Fitting a nanobody to a Corynebacterium DUF4406 protein

This site on a DUF4406 domain-containing protein from Corynebacterium posed a mixed chemical problem. A helix end and neighbouring strands offered small and hydrophobic side chains, along with backbone groups available for hydrogen bonding, while charged residues lay around them. A binder had to cover the nonpolar surface without stranding polar groups. All structures and outcomes here were computed, and they describe predicted interface quality that no experiment has checked.

Target sequence: MTQIAMYLAGPMTGIPEYNYPTFHAAANKFRAAGYTVLSPAEDEYESQLTAPLPENAEHKYDHYLRLGIEKLLKADAVHMLQGWQSSAGATLEHDIAQKLRLAITYEEPPAS

Starting nanobody: EVQLVESGGGLVQAGGSLRLSCVASGIITDDTILAWYRQPPGNERDWVATIHRRRTQYADSVKGRFTVSRDNAKNTLYLQMNSLEPEDTATYYCWDLNRDIWGQGTLVTVSS

In silico complex, binder last:
Amino acid sequence: MTQIAMYLAGPMTGIPEYNYPTFHAAANKFRAAGYTVLSPAEDEYESQLTAPLPENAEHKYDHYLRLGIEKLLKADAVHMLQGWQSSAGATLEHDIAQKLRLAITYEEPPAS
Amino acid sequence: EVQLVESGGGLVQAGGSLRLSCVASGIITDDTILAWYRQPPGNERDWVATIHRRRTQYADSVKGRFTVSRDNAKNTLYLQMNSLEPEDTATYYCWDLNRDIWGQGTLVTVSS
């Protein structure tokens, strides 16, 4: 049986450790709930980060955005992590997901 | 604060059926990802089922016997358990993956 694929979207730039711990925790959670998880924070990303780029450093953002969009296109659903509204990449991915009519779900803070 | 409360557990003979309920004190929608977990005595928690929108996923051990459903108007998640086996004995928990909150659990005991 093919599992449902979940793409994780959220802010990375400007957050300590590129927000990887948040992405890893979410990935663990959804995998524990039966999902295949596609995350921009996983080993594929780290391997490509260390590989030489054909262009200068000003193109790193575009490169990672393309990789994220490739994963998004393979997903059945998208989970938006807290703070996604302040991320240009995550906001773009959210817009794409809406236009493709993917199932979109959101991290919510616990109410006090 | 949002809370989840499970009910419907009890003692049942093998081959029997039970229906568990999980009522949320906050609003759940089709975009809320809800799951059932169980913890057999002396063992780790095991995933049982997940529901998001119209899509459901089940652990292999319960496929064909258990059915997860939801009634958003009542903020309630259900687990219909049929053809129960002694190995299904566990405390059953509901889990809201978006808020990352758990219920306190309801005990199901299946006698041989």
């Amino acid at each position: 049986m093919t599992q449902i694929a979940m793409y994780l979207a959220g802010p990375m730039t400007g957050i300590p450790e590129y927000n990887y711990p948040t992405f890893h925790a979410a990935a663990n959670k959804f995998r524990a709930a039966g999902y295949t998880v596609l995350s921009p924070a996983e080993d594929e990303y780290e391997s490509q980060l260390t590989a030489p780029l054909p262009e200068n450093a000003e193109h790193k953002y575009d490169h990672y955005l393309r990789l994220g969009i490739e994963k998004l296109l393979k997903a059945d659903a998208v989970h938006m992590l807290q703070g996604w509204q302040s991320s240009a990449g995550a906001t773009l991915e959210h817009d794409i997901a809406q236009k493709l009519r993917l199932a979109i779900t959101y991290e919510e803070p616990p109410a006090s | 604060e949002v809370q989840l409360v499970e009910s419907g557990g009890g003692l049942v003979q093998a081959g029997g059926s039970l229906r568990l309920s999980c009522v949320a004190s906050g609003i759940i929608t089709d975009d809320t990802i809800l799951a059932w977990y169980r913890q057999p005595p002396g063992n780790e928690r095991d995933w049982v089922a997940t529901i998001h929108r119209r899509r459901t996923q089940y652990a292999d051990s319960v496929k064909g016997r258990f059915t997860v459903s939801r009634d958003n108007a009542k903020n309630t998640l259900y687990l219909q358990m049929n053809s129960l086996e002694p190995e299904d004995t566990a405390t059953y928990y509901c889990w809201d993956l978006n808020r990352d909150i758990w219920g306190q659990g309801t005990l199901v005991t299946v006698s041989s």

Numbering runs sequentially along each chain, not by an antibody scheme, and every swap was made in the binder. At the start, CDR1 Ile33 lay against target Phe30, Tyr35 and Thr105, and framework Tyr37 and Trp47 met the helix end. CDR2 reached from target Ile4 to Ala103, while CDR3 spanned target Lys29 to Glu108. Each step was compared with the best design so far, the working design.

The first step, Leu97→Phe + Asn98→Phe, ranked far worse. In CDR3, Leu97 had rested on target Lys29 and Phe30, and Asn98 had hydrogen-bonded to target Thr105 and the Tyr106 backbone. The variant had no reliable placement. Two rings may have been too bulky, and phenylalanine cannot replace an amide's hydrogen bonds.

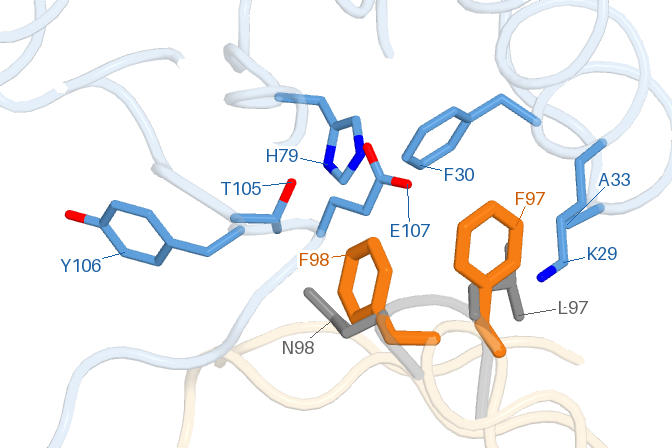
Leu97→Phe + Asn98→Phe near target Lys29, Phe30 and Thr105, with old side chains gray, new ones orange and target residues blue. In every panel, a dashed line is a polar contact in that particular model; only those that persist from model to model count as bonds in the text.

Asp31→Ile + His52→Lys was predicted to destabilize the complex severely. Both original residues had met target Thr105, Asp31 through a backbone hydrogen bond and CDR2 His52 by packing. No dependable pose emerged, perhaps because lysine brought a charge to a largely nonpolar patch.

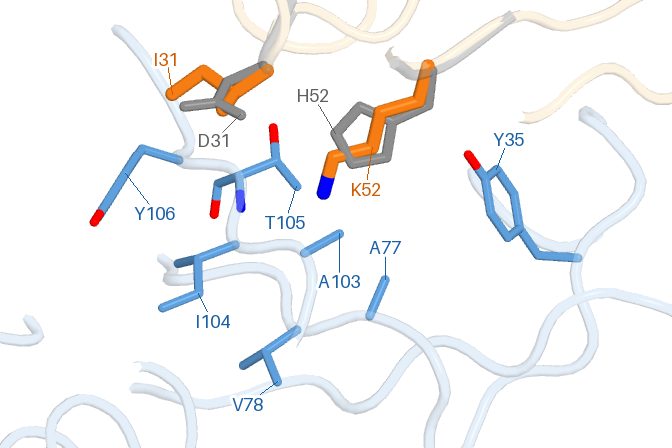
Asp31→Ile + His52→Lys, laid onto the earlier pose, beside target Ala103 and Thr105.

For Thr50→Trp + Arg53→Glu, the predicted effect was strongly negative. In CDR2, Thr50 had hydrogen-bonded to the target Ala33 backbone and touched target Tyr35, while Arg53 lay on target Ala103. The variant could not be placed with confidence; an oversized indole or the charge reversal could have been responsible.

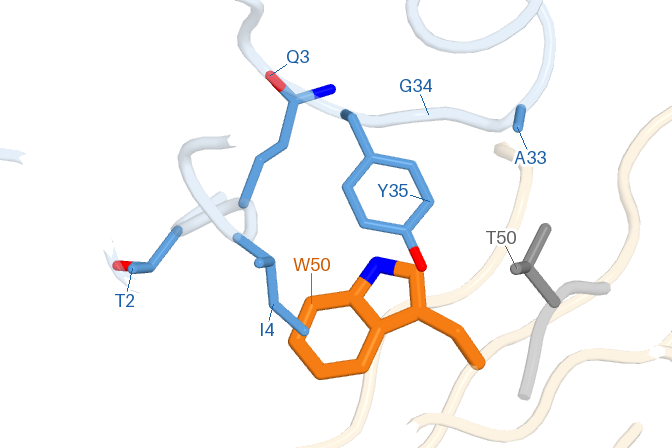
Thr50→Trp beside target Ala33, Gly34 and Tyr35.

His52→Leu + Arg55→Met ranked better and became the working design. Leu52 kept the contact with target Thr105 and added Ala103. Met55 stayed on target Ile4 but gave up arginine's salt bridge to Asp76, and the hydrogen bonds from binder Asp31 and Asn98 to target Thr105 also went. Nonpolar coverage by CDR2 apparently outweighed these polar losses.

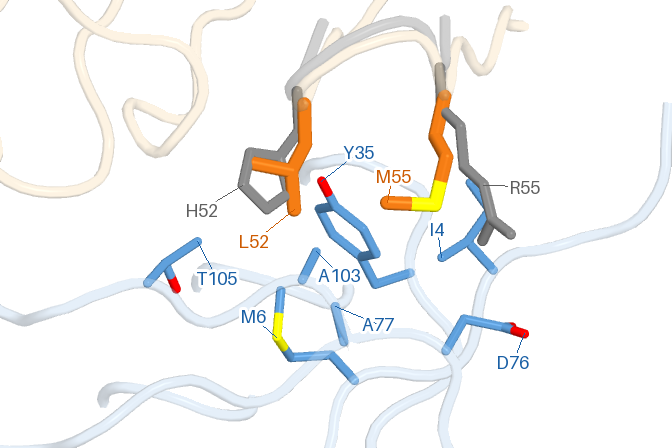
His52→Leu + Arg55→Met among target Ile4, Asp76, Ala103 and Thr105.

Ile33→Val + Leu97→Tyr was expected to hurt considerably. Val33 kept all of isoleucine's partners. Tyr97 remained on target Lys29 and Phe30, reached His79, and traded a hydrogen bond with Lys29 for one to the Ala26 backbone. Binder Asp100 gained a salt bridge to target Lys29, while binder Gln57 left target Tyr35. These contacts did not explain so large a drop.

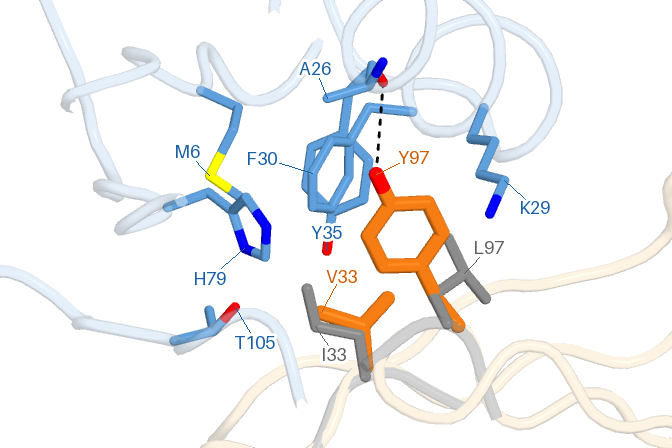
Ile33→Val + Leu97→Tyr near target Ala26, Phe30, Tyr35 and His79.

With Asp31→Ala + Gln57→Thr, the ranking was essentially unchanged, and the pair was not kept. Position 31 only grazed the target strand either way. In CDR2, Gln57 had hydrogen-bonded to the target Ile4 backbone and lain against Ile4 and Tyr35, whereas the shorter threonine met Gly34. Neither original side chain seemed indispensable.

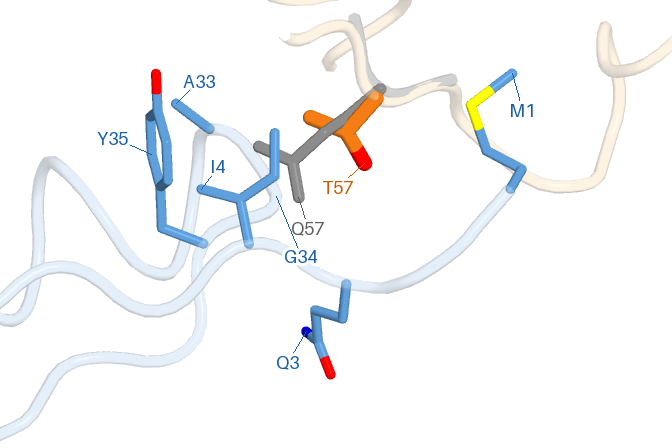
Gln57→Thr near target Ile4, Gly34 and Tyr35.

Asn98→His + Asp100→Gln had a sharply negative predicted effect. Asn98 had bonded to the backbone of target Tyr106 and Glu108, while Asp100 merely brushed target Lys29. As with the earlier replacement of Asn98, no trustworthy pose resulted, suggesting that its compact amide helped seat CDR3.

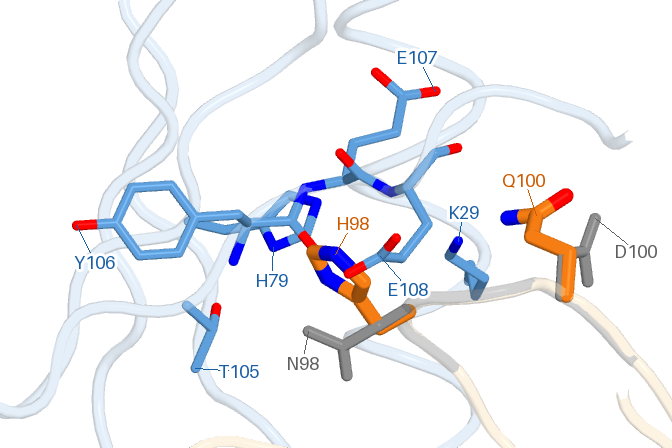
Asn98→His + Asp100→Gln, laid onto the earlier pose, near target Lys29, Tyr106 and Glu108.

Ile33→Val + Arg99→Tyr was predicted to stabilize the complex, and both swaps were carried forward. Val33 again covered target Phe30, Tyr35 and Thr105. Tyr99 lay against target Glu108, as arginine had, and binder Thr50 gained packing on target Ala33. Valine's presence here made Tyr97 the likelier cause of the earlier drop, though that remained an inference.

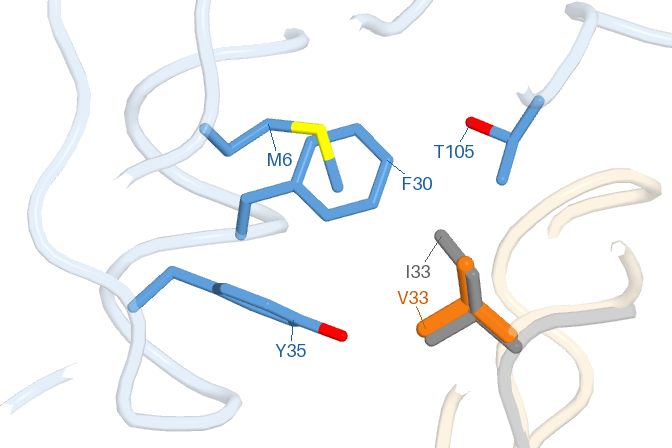
Ile33→Val facing target Phe30, Tyr35 and Thr105.

The pair Leu52→Arg + Tyr99→Pro ranked much worse. Leu52 had sat on target Ala103 and Tyr99 on target Glu108, and the variant found no credible pose. Arginine, like lysine before it, may have suited that nonpolar spot poorly, while proline both removed a broad ring and constrained the CDR3 backbone.

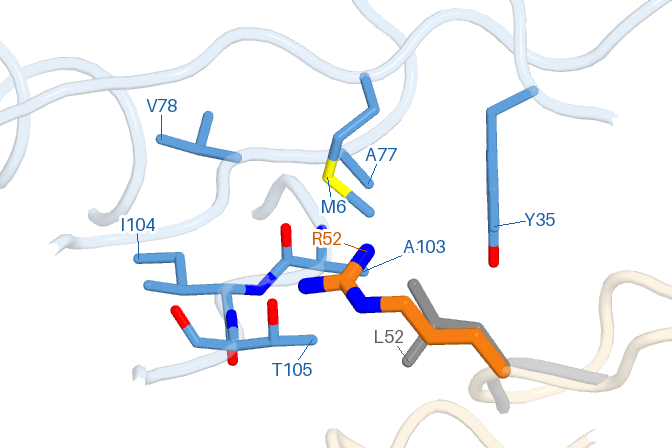
Leu52→Arg, laid onto the earlier pose, near target Tyr35, Ala103 and Thr105.

Tyr58→Asp + Asp100→Leu was expected to hurt badly. Position 58 in CDR2 made no lasting target contact with either residue. Leu100 settled against target Lys29, which aspartate had only skimmed, and binder Thr50 lost its packing on target Ala33. Such small changes hardly accounted for the result; Tyr58 may have supported the nanobody's own structure.

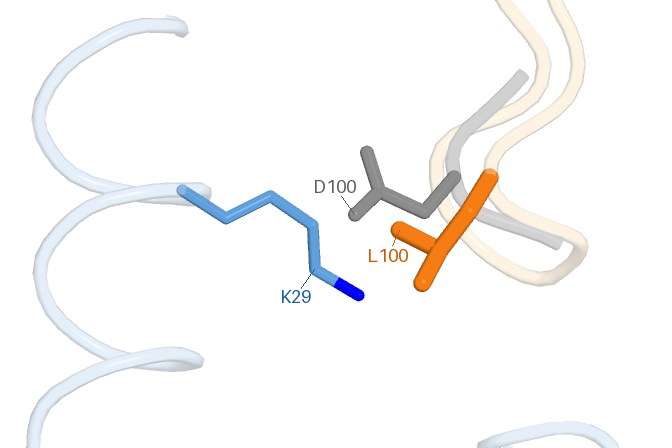
Asp100→Leu beside target Lys29.

The predicted effect of Thr50→Asn + Tyr99→Arg was negative. Asn50 kept the hydrogen bond to the target Ala33 backbone and the Tyr35 contact, but no longer packed on Ala33, plausibly for want of threonine's methyl group. Arg99 formed a salt bridge with target Glu108, and binder Gln57 bonded to the target Gly34 backbone. The added polar contacts evidently did not compensate.

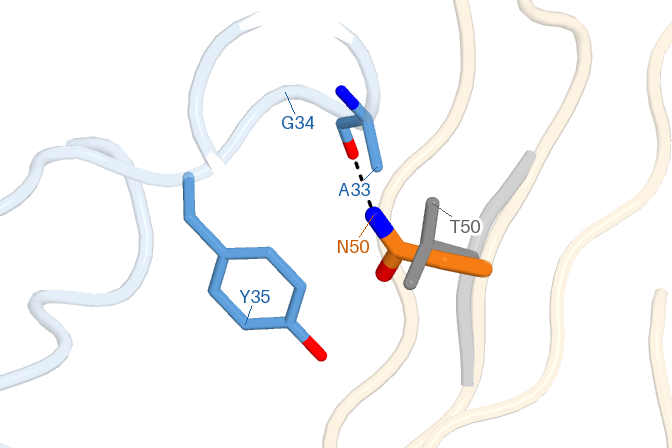
Thr50→Asn against target Ala33, Gly34 and Tyr35.

Thr50→Arg + Leu52→Thr was predicted to be heavily destabilizing. Thr50 had fitted against target Ala33 and Tyr35, and Leu52 against target Ala103; the variant's placement was uncertain. Arginine was probably too long for the helix end, and threonine may have been too short to stand in for leucine.

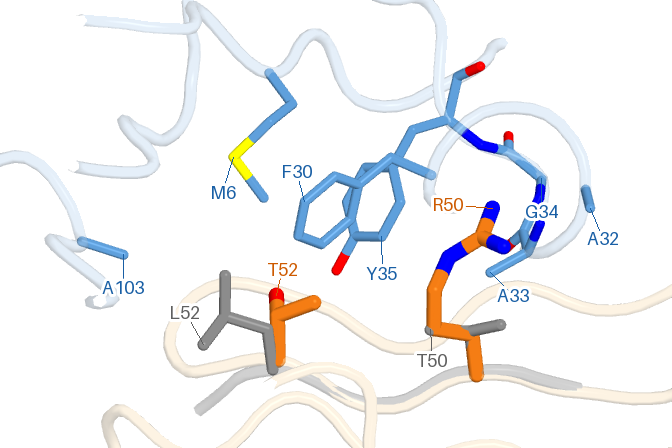
Thr50→Arg + Leu52→Thr, laid onto the earlier pose, near target Ala33, Tyr35 and Ala103.

Next came Leu52→Val + Gln57→Arg, which ranked far worse. It altered the residues lying on target Ala103 and Ile4, and no convincing pose remained. Valine preserved leucine's nonpolar character but not its reach, while arginine brought charge near target Ile4. Either could have mattered.

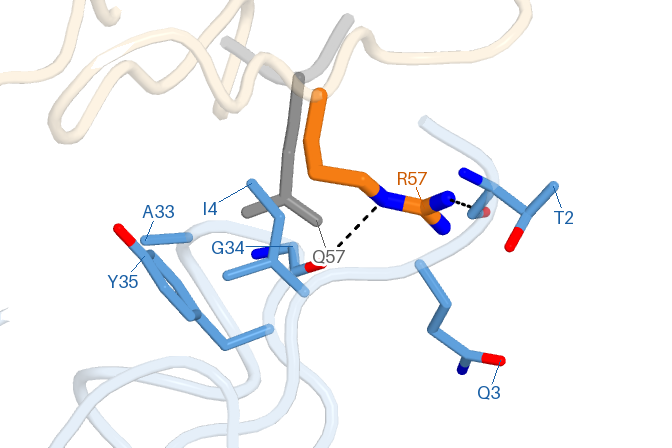
Gln57→Arg near target Gln3, Ile4 and Tyr35.

For Gln57→Met + Leu97→Tyr, the predicted effect was markedly negative. Methionine could not make glutamine's side-chain bond to the target Ile4 backbone, and tyrosine replaced a leucine nestled among target Lys29, Phe30 and Ala33. The binder had no secure placement. A ring at 97 had repeatedly accompanied large drops, so suspicion fell mainly there.

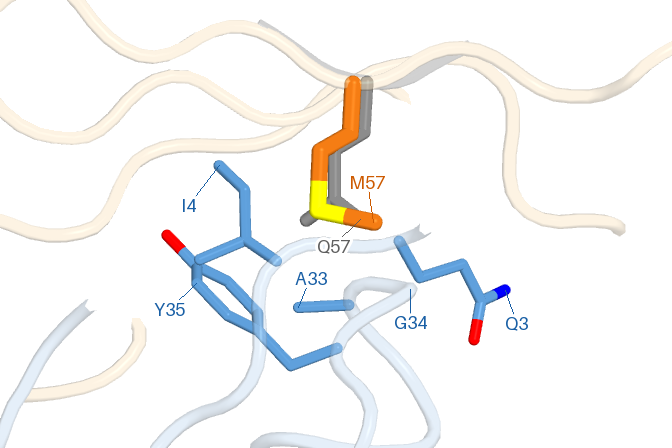
Gln57→Met near target Ile4, Gly34 and Tyr35.

Val33→Tyr + Arg53→Phe was expected to hurt greatly. Val33 had occupied the space between target Phe30, Tyr35 and Thr105, with Arg53 on target Ala103. No reliable pose was found. A site that accepted valine or isoleucine may have lacked room for a ring, though Arg53 was lost too.

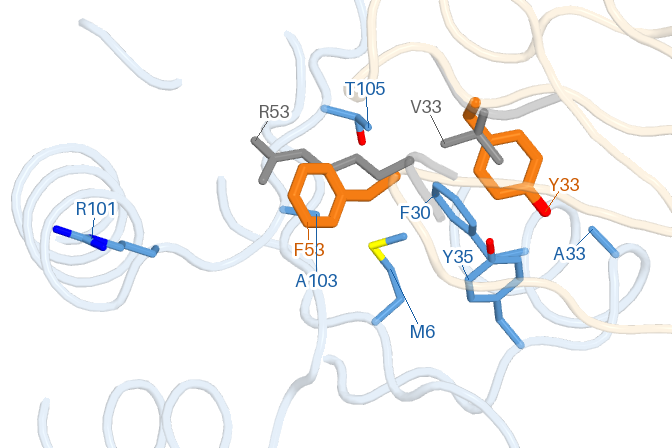
Val33→Tyr + Arg53→Phe near target Phe30, Tyr35, Ala103 and Thr105.

Val33→Ile + Tyr99→Phe ranked much worse. Ile33 kept target Phe30 and Thr105 but lost Tyr35, and Phe99 left target Glu108 and only brushed Pro109. At the helix end, binder Tyr37 lost its bond to the target Ala32 backbone and binder Thr50 its packing on target Ala33. Since isoleucine had been tolerated before, the missing hydroxyl at 99 was a plausible cause.

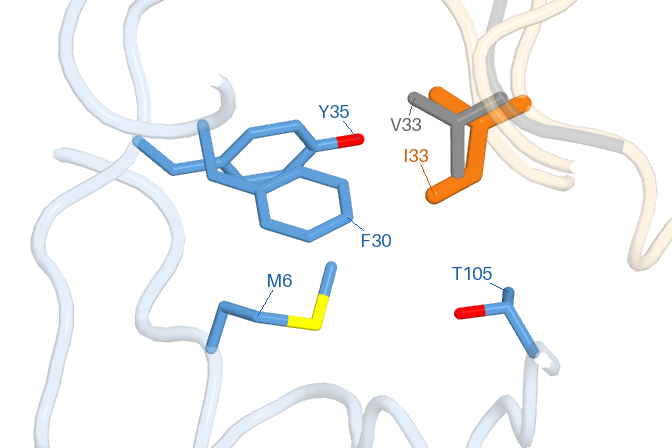
Val33→Ile beside target Phe30, Tyr35 and Thr105.

Asp31→Asn + Gln57→Met + Tyr99→Trp + Asp100→Asn was expected to help, and all four entered the working design. The pose shifted. Asn31 moved from target Ile104 to Ala103 and hydrogen-bonded to the Arg101 backbone. Met57 lost glutamine's hydrogen bond but spread across target Gln3, Ile4, Gly34 and Tyr35. Trp99 exchanged target Glu108 for Pro109 and Ser112, and Asn100 bonded to the target Glu107 backbone.

Elsewhere, binder Leu52 gained target Ile4 and Asp76, and binder Met55 also reached Asp76. Binder Val33 let go of target Phe30 and Tyr35, and binder Tyr37 lost its hydrogen bond. Broader packing and new backbone bonds probably paid for those losses, but no single swap could be credited.

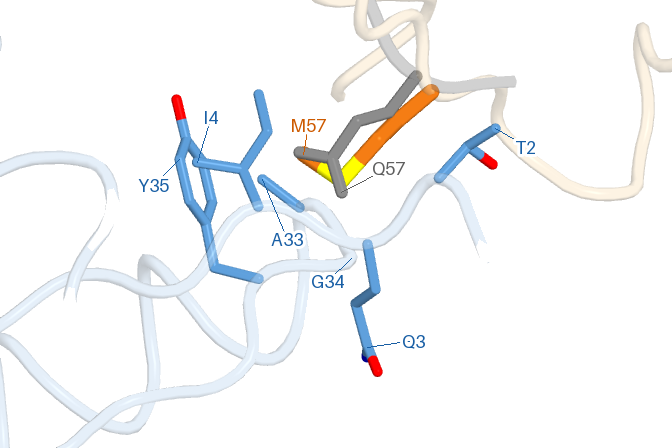
Gln57→Met against target Gln3, Ile4, Gly34 and Tyr35.

Asn31→Leu + Val33→Ser + Leu97→Met + Trp99→Pro was predicted to destabilize the complex substantially, and the binder sat differently. Leu31 lost the hydrogen bond to target Arg101, and Ser33 moved from target Thr105 to Ala103. Leu97 had packed on target Phe30 and Thr105 and paired its backbone with Tyr106, whereas Met97 lay on Ile104. Pro99 kept no steady contact. Several anchors had apparently gone together.

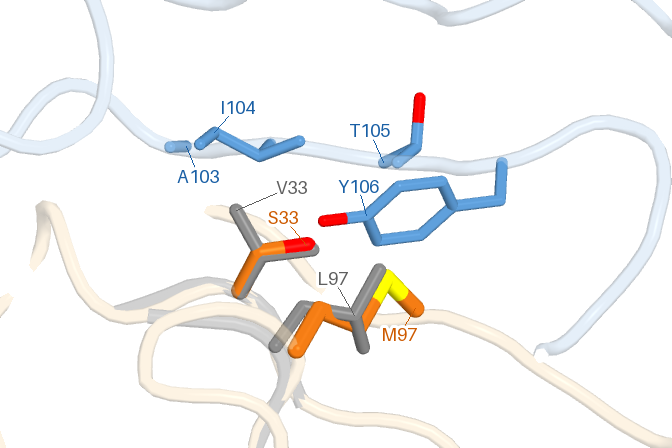
Val33→Ser + Leu97→Met near target Ala103, Ile104 and Thr105, with the old binder laid onto the new pose.

Thr50→Ser + Asn100→Tyr had a strongly negative predicted effect. Position 50 was by then marginal to the interface with either residue. Tyr100 rested on target Glu107 without asparagine's backbone hydrogen bond, and binder Trp99 slid from target Pro109 and Ser112 to Pro110. Disturbance of CDR3 seemed the likelier explanation.

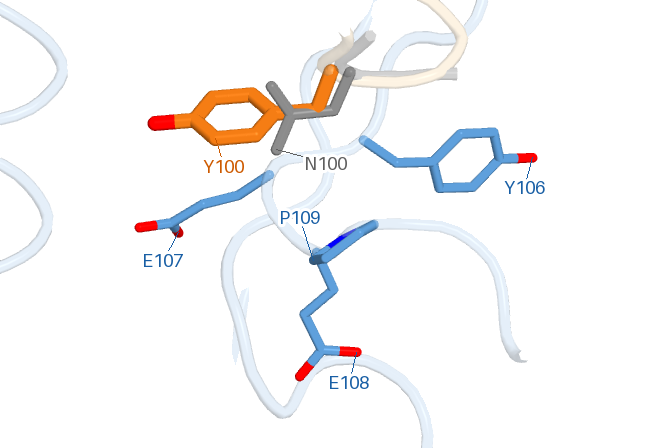
Asn100→Tyr near target Glu107 and Pro109.

The best design overall therefore carried Asp31→Asn + Ile33→Val + His52→Leu + Arg55→Met + Gln57→Met + Arg99→Trp + Asp100→Asn. It ranked far better than the start, and its interface was predicted with confidence.

Final nanobody: EVQLVESGGGLVQAGGSLRLSCVASGIITDNTVLAWYRQPPGNERDWVATILRRMTMYADSVKGRFTVSRDNAKNTLYLQMNSLEPEDTATYYCWDLNWNIWGQGTLVTVSS

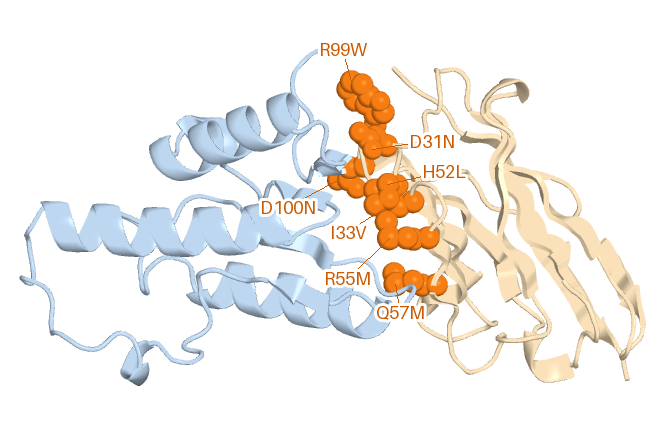
The whole final complex, target pale blue and binder pale orange, with side chains that differ from the start shown as orange spheres.

For this target, the predictions favored nonpolar packing flanked by neutral hydrogen bonds to the backbone, with the caveat that swaps were always tested in groups. In CDR2, they favored leucine at 52 and flexible methionines at 55 and 57, together covering target Ile4, Tyr35, Asp76 and Ala103, with framework Trp47 on target Ala33 and Gly34. Compact aliphatic residues suited 33 and 97, valine on target Thr105 and leucine on Phe30 and Thr105. Asparagines at 31, 98 and 100 bonded to the backbone of target Arg101, Ile104 and Glu107, respectively, and tryptophan at 99 covered target Pro109 and Ser112.

The predictions disfavored designs with rings at 33, 97 or 98, charged or shortened side chains at 52, proline at 99, or replacements for Thr50, Arg53 or Tyr58. Salt bridges earned no clear advantage, and the best design had none at its predicted interface.